The target is a PPC domain-containing protein, with this sequence: MQYSEGQIGRVFTVRIDDREDFISEVRRFVAAMNIQSGMIHFLGAVRSARIVTGPKEPVIPPAPRREEIFGGWELLGFATIYPGEEGPSIHIHTVAGRGIRSLSGCLREKAEVYIVIEAIITEFVGISAKRIFDEKTGVDLPVFDRVLP

The starting minibinder is: GDGEEDEAEKEKEEFISFLFMIFDELLDELEDIAEENGIDPEDFLEIVQELKDVFDDFIDEVEKEPGKDIDYEEVLKELLKILGENIIKLFGNV

Computed backbone of the complex, before any changes:
Amino acid sequence: MQYSEGQIGRVFTVRIDDREDFISEVRRFVAAMNIQSGMIHFLGAVRSARIVTGPKEPVIPPAPRREEIFGGWELLGFATIYPGEEGPSIHIHTVAGRGIRSLSGCLREKAEVYIVIEAIITEFVGISAKRIFDEKTGVDLPVFDRVLP
Amino acid sequence: GDGEEDEAEKEKEEFISFLFMIFDELLDELEDIAEENGIDPEDFLEIVQELKDVFDDFIDEVEKEPGKDIDYEEVLKELLKILGENIIKLFGNV
């Protein structure tokens, strides 16, 4: 187990508006506020989104199951923020619902807001973390500065 | 890739997004039909899962093809045929 210890820094309440791209707006905000590490809790809805709903098979490296949703879907989720190789790296998971249908997974590439997404962004300070490509798994992983024996 | 291969791959991505939109619209219509006919929600969710498995396998086959080699009209016709056949089968079991 790897870990890093820190403290809670700033807290932000954020509103992303109708037809804005949730992923792009959050990335832009995180960069603008110079947030190095943190978490995001969010709720709202999307008109459309791209979601990875798991691997095709539980193998290394994974091949993702990609889905796209349309027509208005309720979202509830959270994300982690760590420094990446090309700026802030934000890893977003959500559940998404429409009628009796639901799915869950990793929100990637685009998510067009329907009416609003409300987000609470909590900054972490004093932690050592960077999200880096891991050759062993073929995906980006956070690397922390301590190991629990 | 060059500019032509990049454009063909972008067109393929847009086509796949269109297929997902078609599938979502189909499921919305089937949910309405299931409600109108008093189909048990658990039975309907099983139908949805089976249709999603069929759809996902179809998308996997499309993703394997280079964008420049895809006959989009023929692929759409084949999807609608496969989904239609499975809908008849699955609703017939309820």

Nothing here has been measured, so every structure and every effect on binding is a computed prediction.

## Mutant 1: M21R

Met21, on the binder's first helix, rests against target Phe70. In the prediction, M21R appears to have no real effect on binding. Arg21 lies against the same ring, probably because the hydrocarbon stretch of arginine can stand in for methionine. The starting design remains the running best.

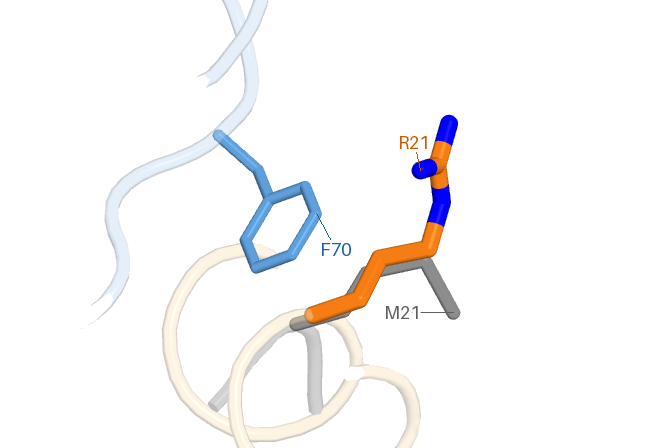
M21R beside target Phe70, with the old side chain in gray, the new one in orange and the target in blue. The close-ups each come from a single predicted structure, whose polar contacts are dashed; the text goes by what most predictions agree on, which may be fewer bonds.

## Mutant 2: E13D

Glu13, also on helix 1, has no stable contact with the target. Predicted binding after E13D is better than that of the running best, so the mutation is carried forward.

Asp13 forms salt bridges with target Arg50 and Arg66, and its backbone hydrogen bonds to Arg66. Binder Ile16, Ser17 and Phe20 also pick up contacts with that arginine. The shorter side chain seems to place its charge better, outweighing the nearby like charge of target Glu109 and a lost hydrogen bond from binder Glu31 to the backbone of target Ile100.

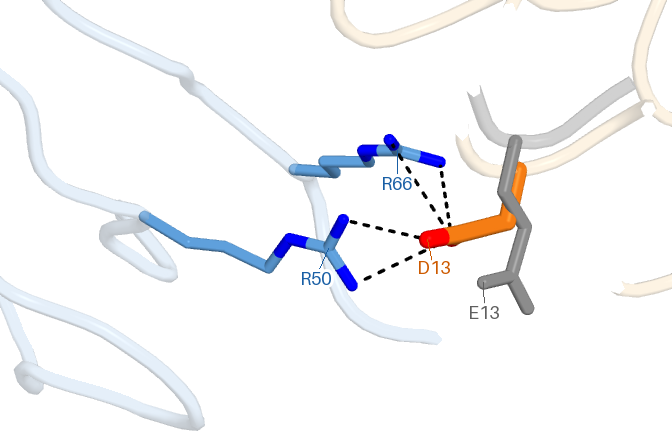
E13D with target Arg50 and Arg66.

## Mutant 3: M21R

With Asp13 in place, binder Met21 still leans on target Phe70. The M21R change is predicted to be neutral for binding here too. Arginine keeps the ring contact and apparently adds little else, so Met21 stays.

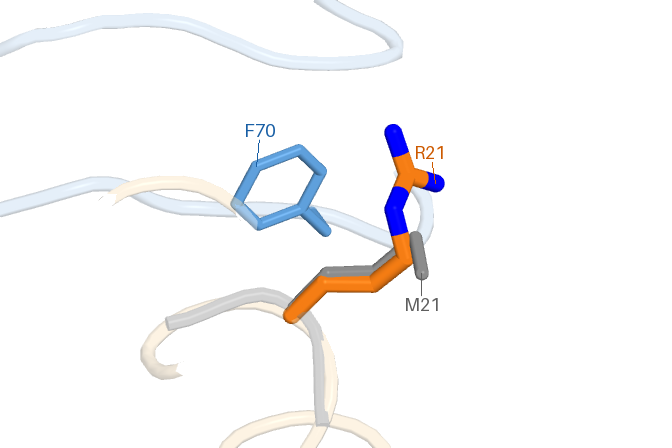
M21R next to target Phe70.

## Mutant 4: D13L/M21S/E63V

Binder Asp13 pairs with target Arg50 and Arg66, Met21 touches target Phe70, and Glu63 on helix 2 pairs with target Lys56. If the binder takes on D13L/M21S/E63V, its engagement with the target is expected to be severely impaired.

No reliable bound arrangement emerges, so there are no new contacts to inspect. Removing acids that face basic target residues is a plausible cause, but none of the three mutations can be singled out.

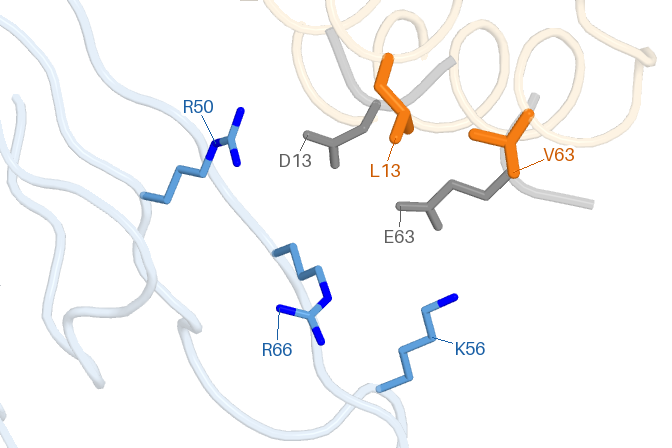
D13L and E63V with target Arg50, Lys56 and Arg66.

## Mutant 5: I16D/S17Q/K52R

Binder Ile16 lies against target Arg66, Ser17 hydrogen bonds to target Arg50, Arg66, Glu68 and Lys110, and Lys52 on helix 2 pairs with target Glu67. With I16D/S17Q/K52R, the binder is predicted to bind far less avidly.

Its placement on the target becomes uncertain. Glutamine may be too long for the serine's polar niche, and aspartate gives up a nonpolar contact, although their effects cannot be separated from that of K52R.

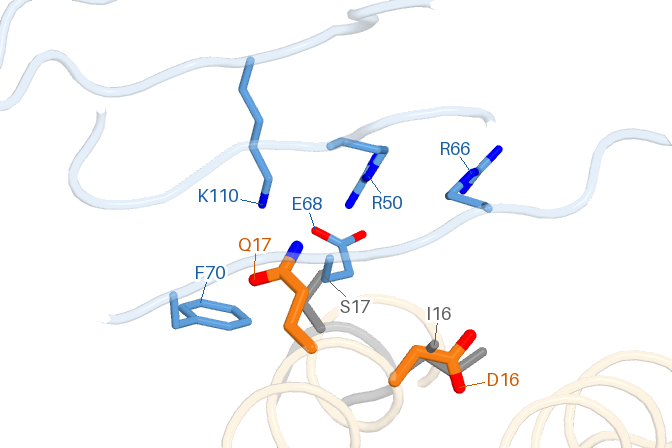
S17Q and I16D with target Arg50, Arg66, Glu68, Phe70 and Lys110.

## Mutant 6: L27A/D28S/D56N

On helix 1, Leu27 sits against target Arg101 and Asp28 forms salt bridges with target Arg98 and Arg101. On helix 2, Asp56 is near the like charge of target Glu67. L27A/D28S/D56N appears to impair binding in the model.

Ala27 and Ser28 lose hold of the target and the binder shifts, with Asn56 touching target Arg65 and hydrogen bonding to Arg66. Binder Asp13 trades target Arg66 for Lys110, and binder Asp53 pairs with target Arg65. These gains probably fail to repay the losses around target Arg98 and Arg101.

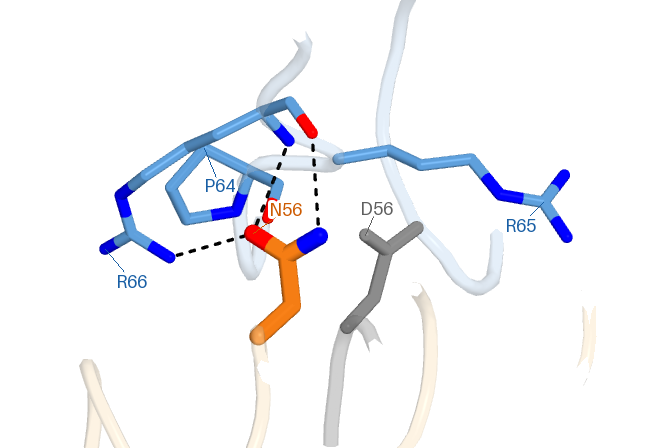
D56N with target Pro64, Arg65 and Arg66, the old binder overlaid on the new pose.

## Mutant 7: F20M/L27I/E31H

Binder Phe20 lies across target Arg66, Glu67 and Glu68, Leu27 meets target Arg101, and Glu31 just grazes target Ile100. Computed binding after F20M/L27I/E31H is far worse than that of the running best.

The binder finds no convincing position. Losing the flat ring could be responsible, as could putting a beta-branched residue in the helix or removing an acid near a basic patch.

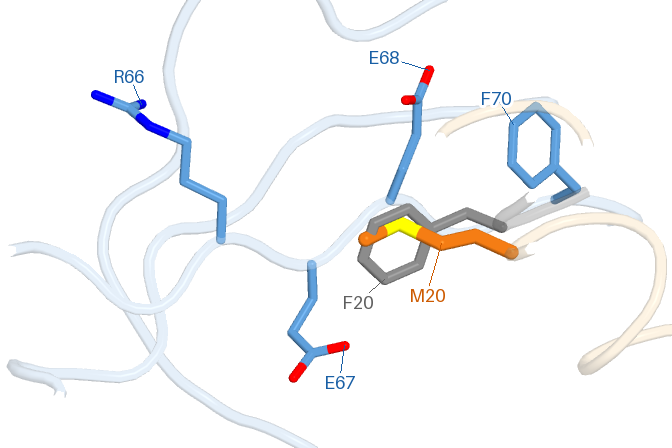
F20M with target Arg66, Glu67, Glu68 and Phe70.

## Mutant 8: G3P/D24N

Gly3, at the start of helix 1, makes no lasting target contact. Binder Asp24 touches target Phe70, hydrogen bonds to its backbone and pairs with target Arg101. The G3P/D24N change helps predicted binding, and both mutations join the running best.

Pro3 stays out of the interface. Asn24 hydrogen bonds to the backbone of target Glu68 and Phe70 and nestles against Ile69 and Phe70. Binder Glu31 now pairs with target Arg101 and regains its bond to the Ile100 backbone. An amide can both donate and accept hydrogen bonds, which suits an exposed strand backbone, so D24N is the likelier contributor, though it is not tested alone.

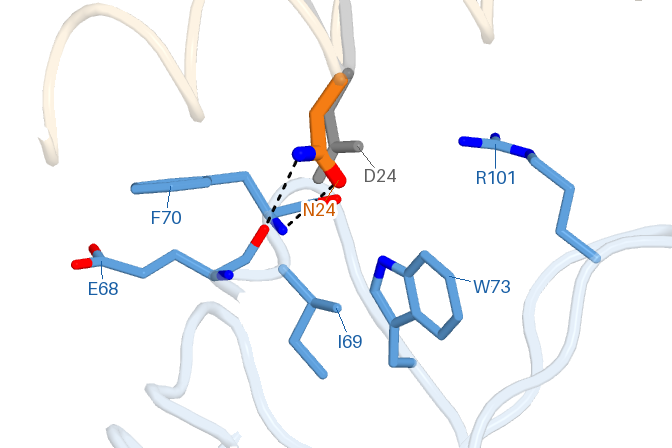
D24N with target Glu68, Ile69, Phe70, Trp73 and Arg101.

## Mutant 9: M21R/D56S/E63M

Binder Met21 contacts target Phe70, Asp56 pairs with target Arg65 while lying close to Glu67, and Glu63 pairs with target Lys56. If the binder takes on M21R/D56S/E63M, its engagement is predicted to be enhanced. All three mutations are kept.

Arg21 stays on target Phe70, Ser56 only brushes target Arg65, and Met63 has no regular partner. Binder Asp53 takes over the Arg65 salt bridge, while binder Asp13 and Ile16 let go of target Arg66. Since M21R alone was neutral on earlier designs, relief of the repulsion with target Glu67 is a reasonable but unproven explanation.

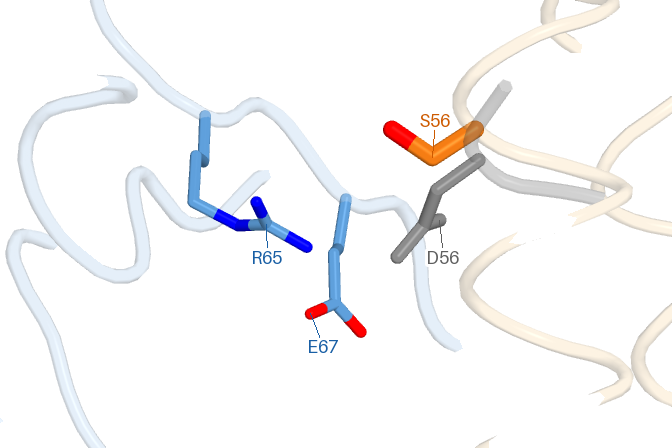
D56S with target Arg65 and Glu67.

## Mutant 10: V54I/D69K

Neither Val54 on helix 2 nor Asp69 in a binder loop contacts the target consistently. With V54I/D69K, the model suggests the binder may well bind just as before. The new residues also stay clear of the target, which probably explains why even a charge reversal is tolerated. Neither is kept.

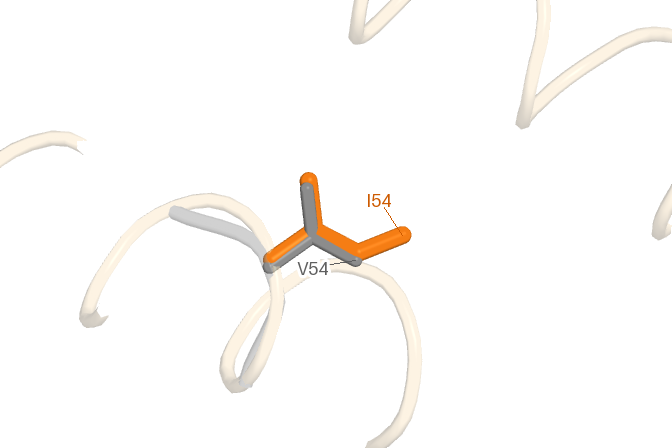
V54I, with no target residue near enough to draw.

## Mutant 11: F20L

Binder Phe20 now covers target Glu67, Glu68 and Phe70. F20L appears to impair modelled binding drastically, leaving no dependable bound structure. This time the position is changed alone. Leucine is hydrophobic too, so this stretch of target strand seems to need the breadth or flatness of the ring.

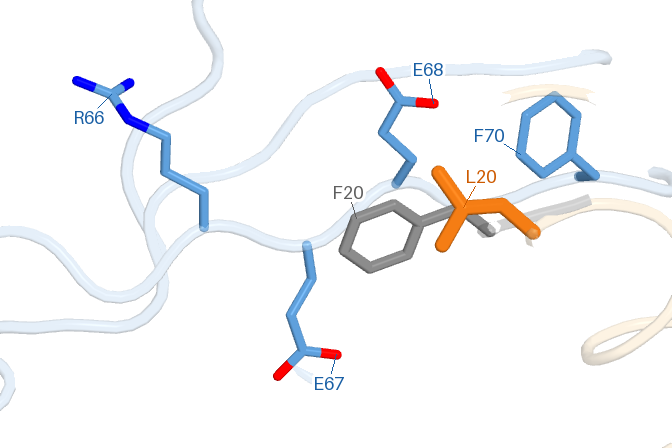
F20L with target Arg66, Glu67, Glu68 and Phe70.

## Mutant 12: E46S/D53E/E73P

Binder Asp53 pairs with target Arg65, whereas Glu46 on helix 2 and Glu73 on helix 3 have no persistent target partners. Predicted binding after E46S/D53E/E73P is worse than that of the running best.

Glu53 retains the salt bridge and binder Asp57 gains one with target Lys56, so the contacts do not explain the drop. Proline might disturb helix 3.

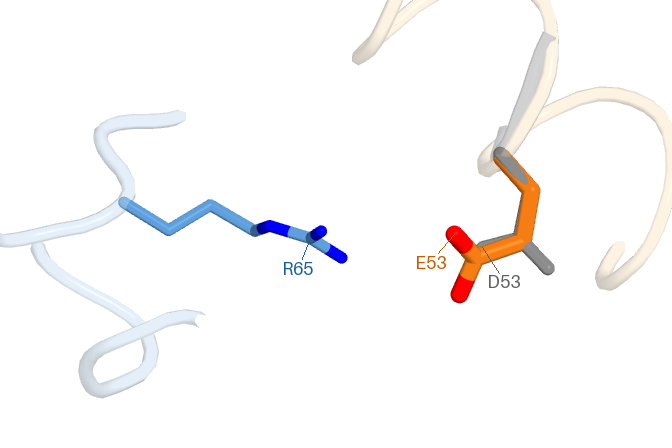
D53E with target Arg65.

## Mutant 13: L19N/D53E

Leu19 on helix 1 does not engage the target, and binder Asp53 pairs with target Arg65. The L19N/D53E change hurts computed binding.

Neither new residue holds a target contact, though binder Glu31 now touches target Gly99. The cost could come from the lost salt bridge, or from asparagine, a polar residue and poor helix former, unsettling the binder's own fold.

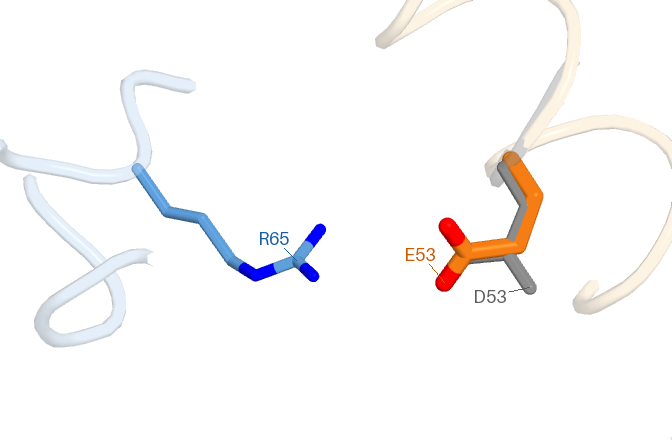
D53E shown with target Arg65.

## Mutant 14: D53E

Here binder Asp53, the partner of target Arg65, is changed by itself. If the binder takes on D53E, its engagement is expected to be preserved.

Glu53 does not maintain the salt bridge, so that pairing looks dispensable. This points to the accompanying mutations as the likelier problem in mutants 12 and 13. The running best keeps Asp53.

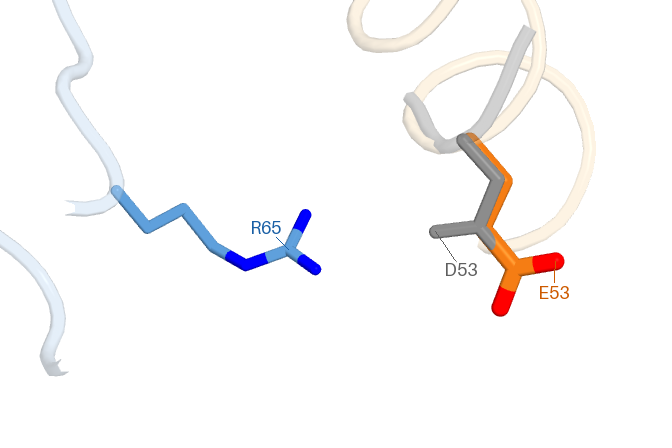
D53E and target Arg65 in close-up.

## Mutant 15: D13E/S17Y

Binder Asp13 pairs with target Arg50, and Ser17 hydrogen bonds to target Arg50 and Glu68. With D13E/S17Y, the binder is predicted to bind less avidly.

Glu13 is left without a partner, as in the starting design. Tyr17 lies against target Glu68, Phe70 and Lys110 but lacks the serine's hydrogen bonds. Binder Phe20 loses target Phe70 and Leu27 loses target Arg101, although Asp57 gains target Lys56. Both larger side chains may fit this polar site poorly.

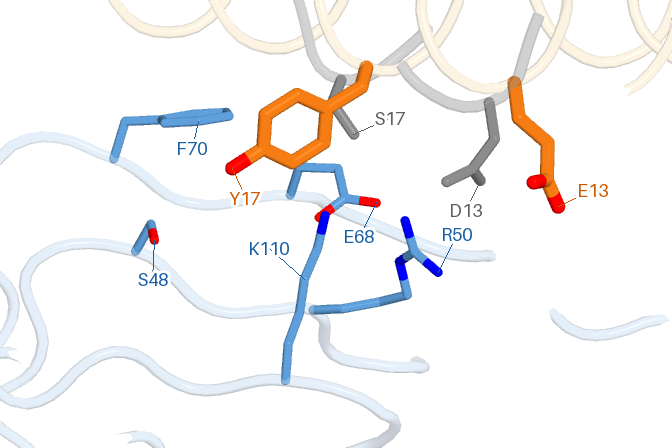
S17Y and D13E with target Ser48, Arg50, Glu68, Phe70 and Lys110.

## Mutant 16: E31N

Binder Glu31 touches target Ile100, hydrogen bonds to its backbone and forms a salt bridge with target Arg101. E31N appears to impair predicted binding. Asn31 makes only glancing contact with Ile100, presumably because it is too short to reach the loop backbone and has no charge to offer the arginine.

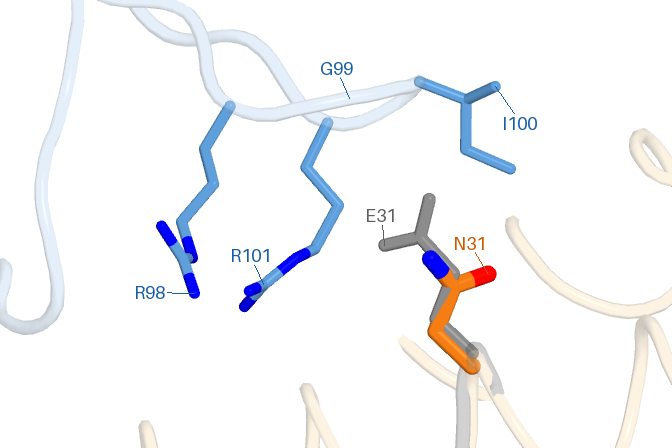
E31N with target Arg98, Gly99, Ile100 and Arg101.

## Mutant 17: F20V

The ring of binder Phe20 spans target Glu67, Glu68 and Phe70. Modelled binding after F20V is far worse than that of the running best.

Val20 still reaches target Glu68 and Phe70 but not Glu67, which binder Lys52 now leans on. Binder Asp13 and Ser17 both lose target Arg50, and Ser17 also loses target Glu68. The ring may therefore help seat helix 1 so that its polar neighbours line up.

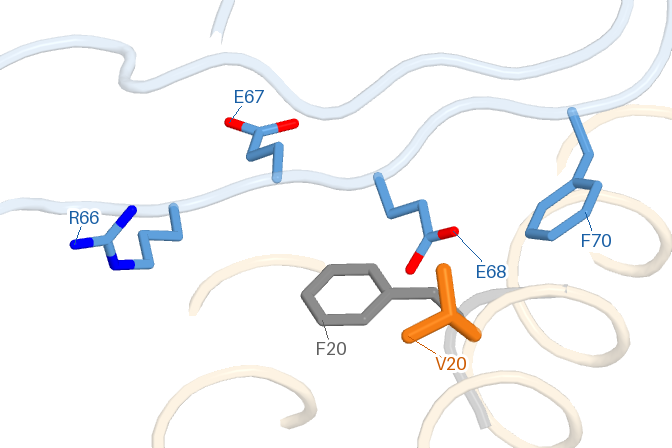
F20V with target Arg66, Glu67, Glu68 and Phe70.

## Mutant 18: E46N

Glu46 on helix 2 has no settled contact with the target. The E46N change is computed to be neutral for binding. Asn46 makes no such contact either, so the charge here probably matters little, and the mutation is not kept.

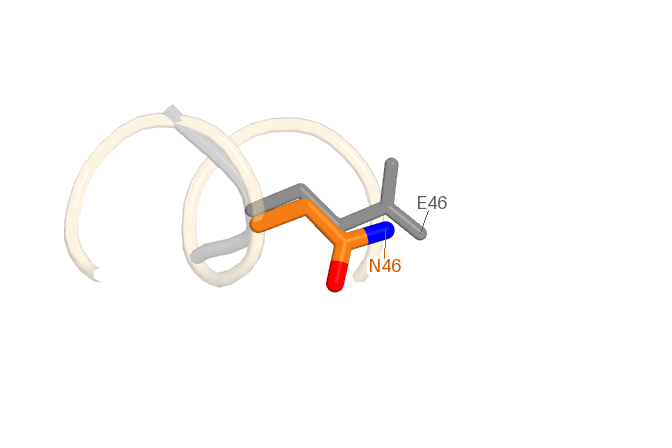
E46N, with no target residue close enough to show.

## The final design and what the target wants

The overall best is mutant 9, which carries G3P/E13D/M21R/D24N/D56S/E63M. It is predicted to bind far better than the starting design, with a confidently modelled interface.

Its sequence is: GDPEEDEAEKEKDEFISFLFRIFNELLDELEDIAEENGIDPEDFLEIVQELKDVFSDFIDEVMKEPGKDIDYEEVLKELLKILGENIIKLFGNV

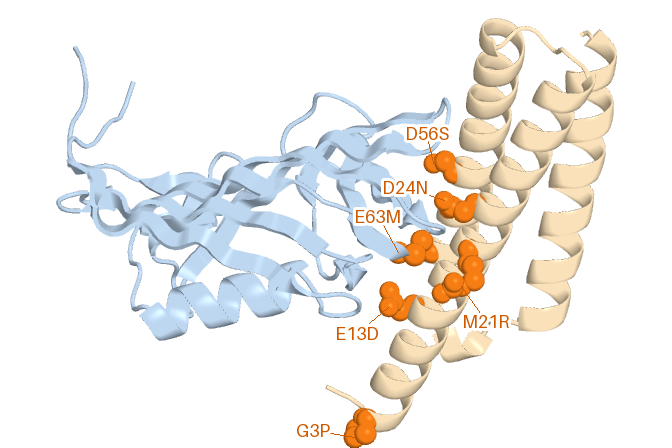
The final complex, with the target in pale blue, the binder in pale orange and side chains that differ from the start as orange spheres.

The predictions favor a helix laid along the target strand from Glu67 to Phe70. On the binder, they favor phenylalanine at 20, a short acid at 13 and a small hydrogen bonding residue at 17, the latter two facing target Arg50. An amide at 24 probably suits the strand backbone, and position 21 accepts methionine or arginine against target Phe70.

Further along, the target's Arg98 to Arg101 segment is met by binder Leu27, Asp28 and Glu31, with the clearest evidence for a long acid at 31. On helix 2, Phe44 and Leu45 cover target Ile100 and Asp60 pairs with target Lys56, though none of these three is varied. Binder Lys52 pairs with target Glu67, and a neutral residue at 56 may avoid repelling that same glutamate.

The predictions argue against aliphatic replacements for Phe20, a short neutral residue at 31 and, less directly, larger residues at 13 and 17 or trimming 27 and 28. Away from the interface, positions 46, 54 and 69 tolerate some change, but mutations that could unsettle the helices, such as L19N or E73P, are probably best avoided.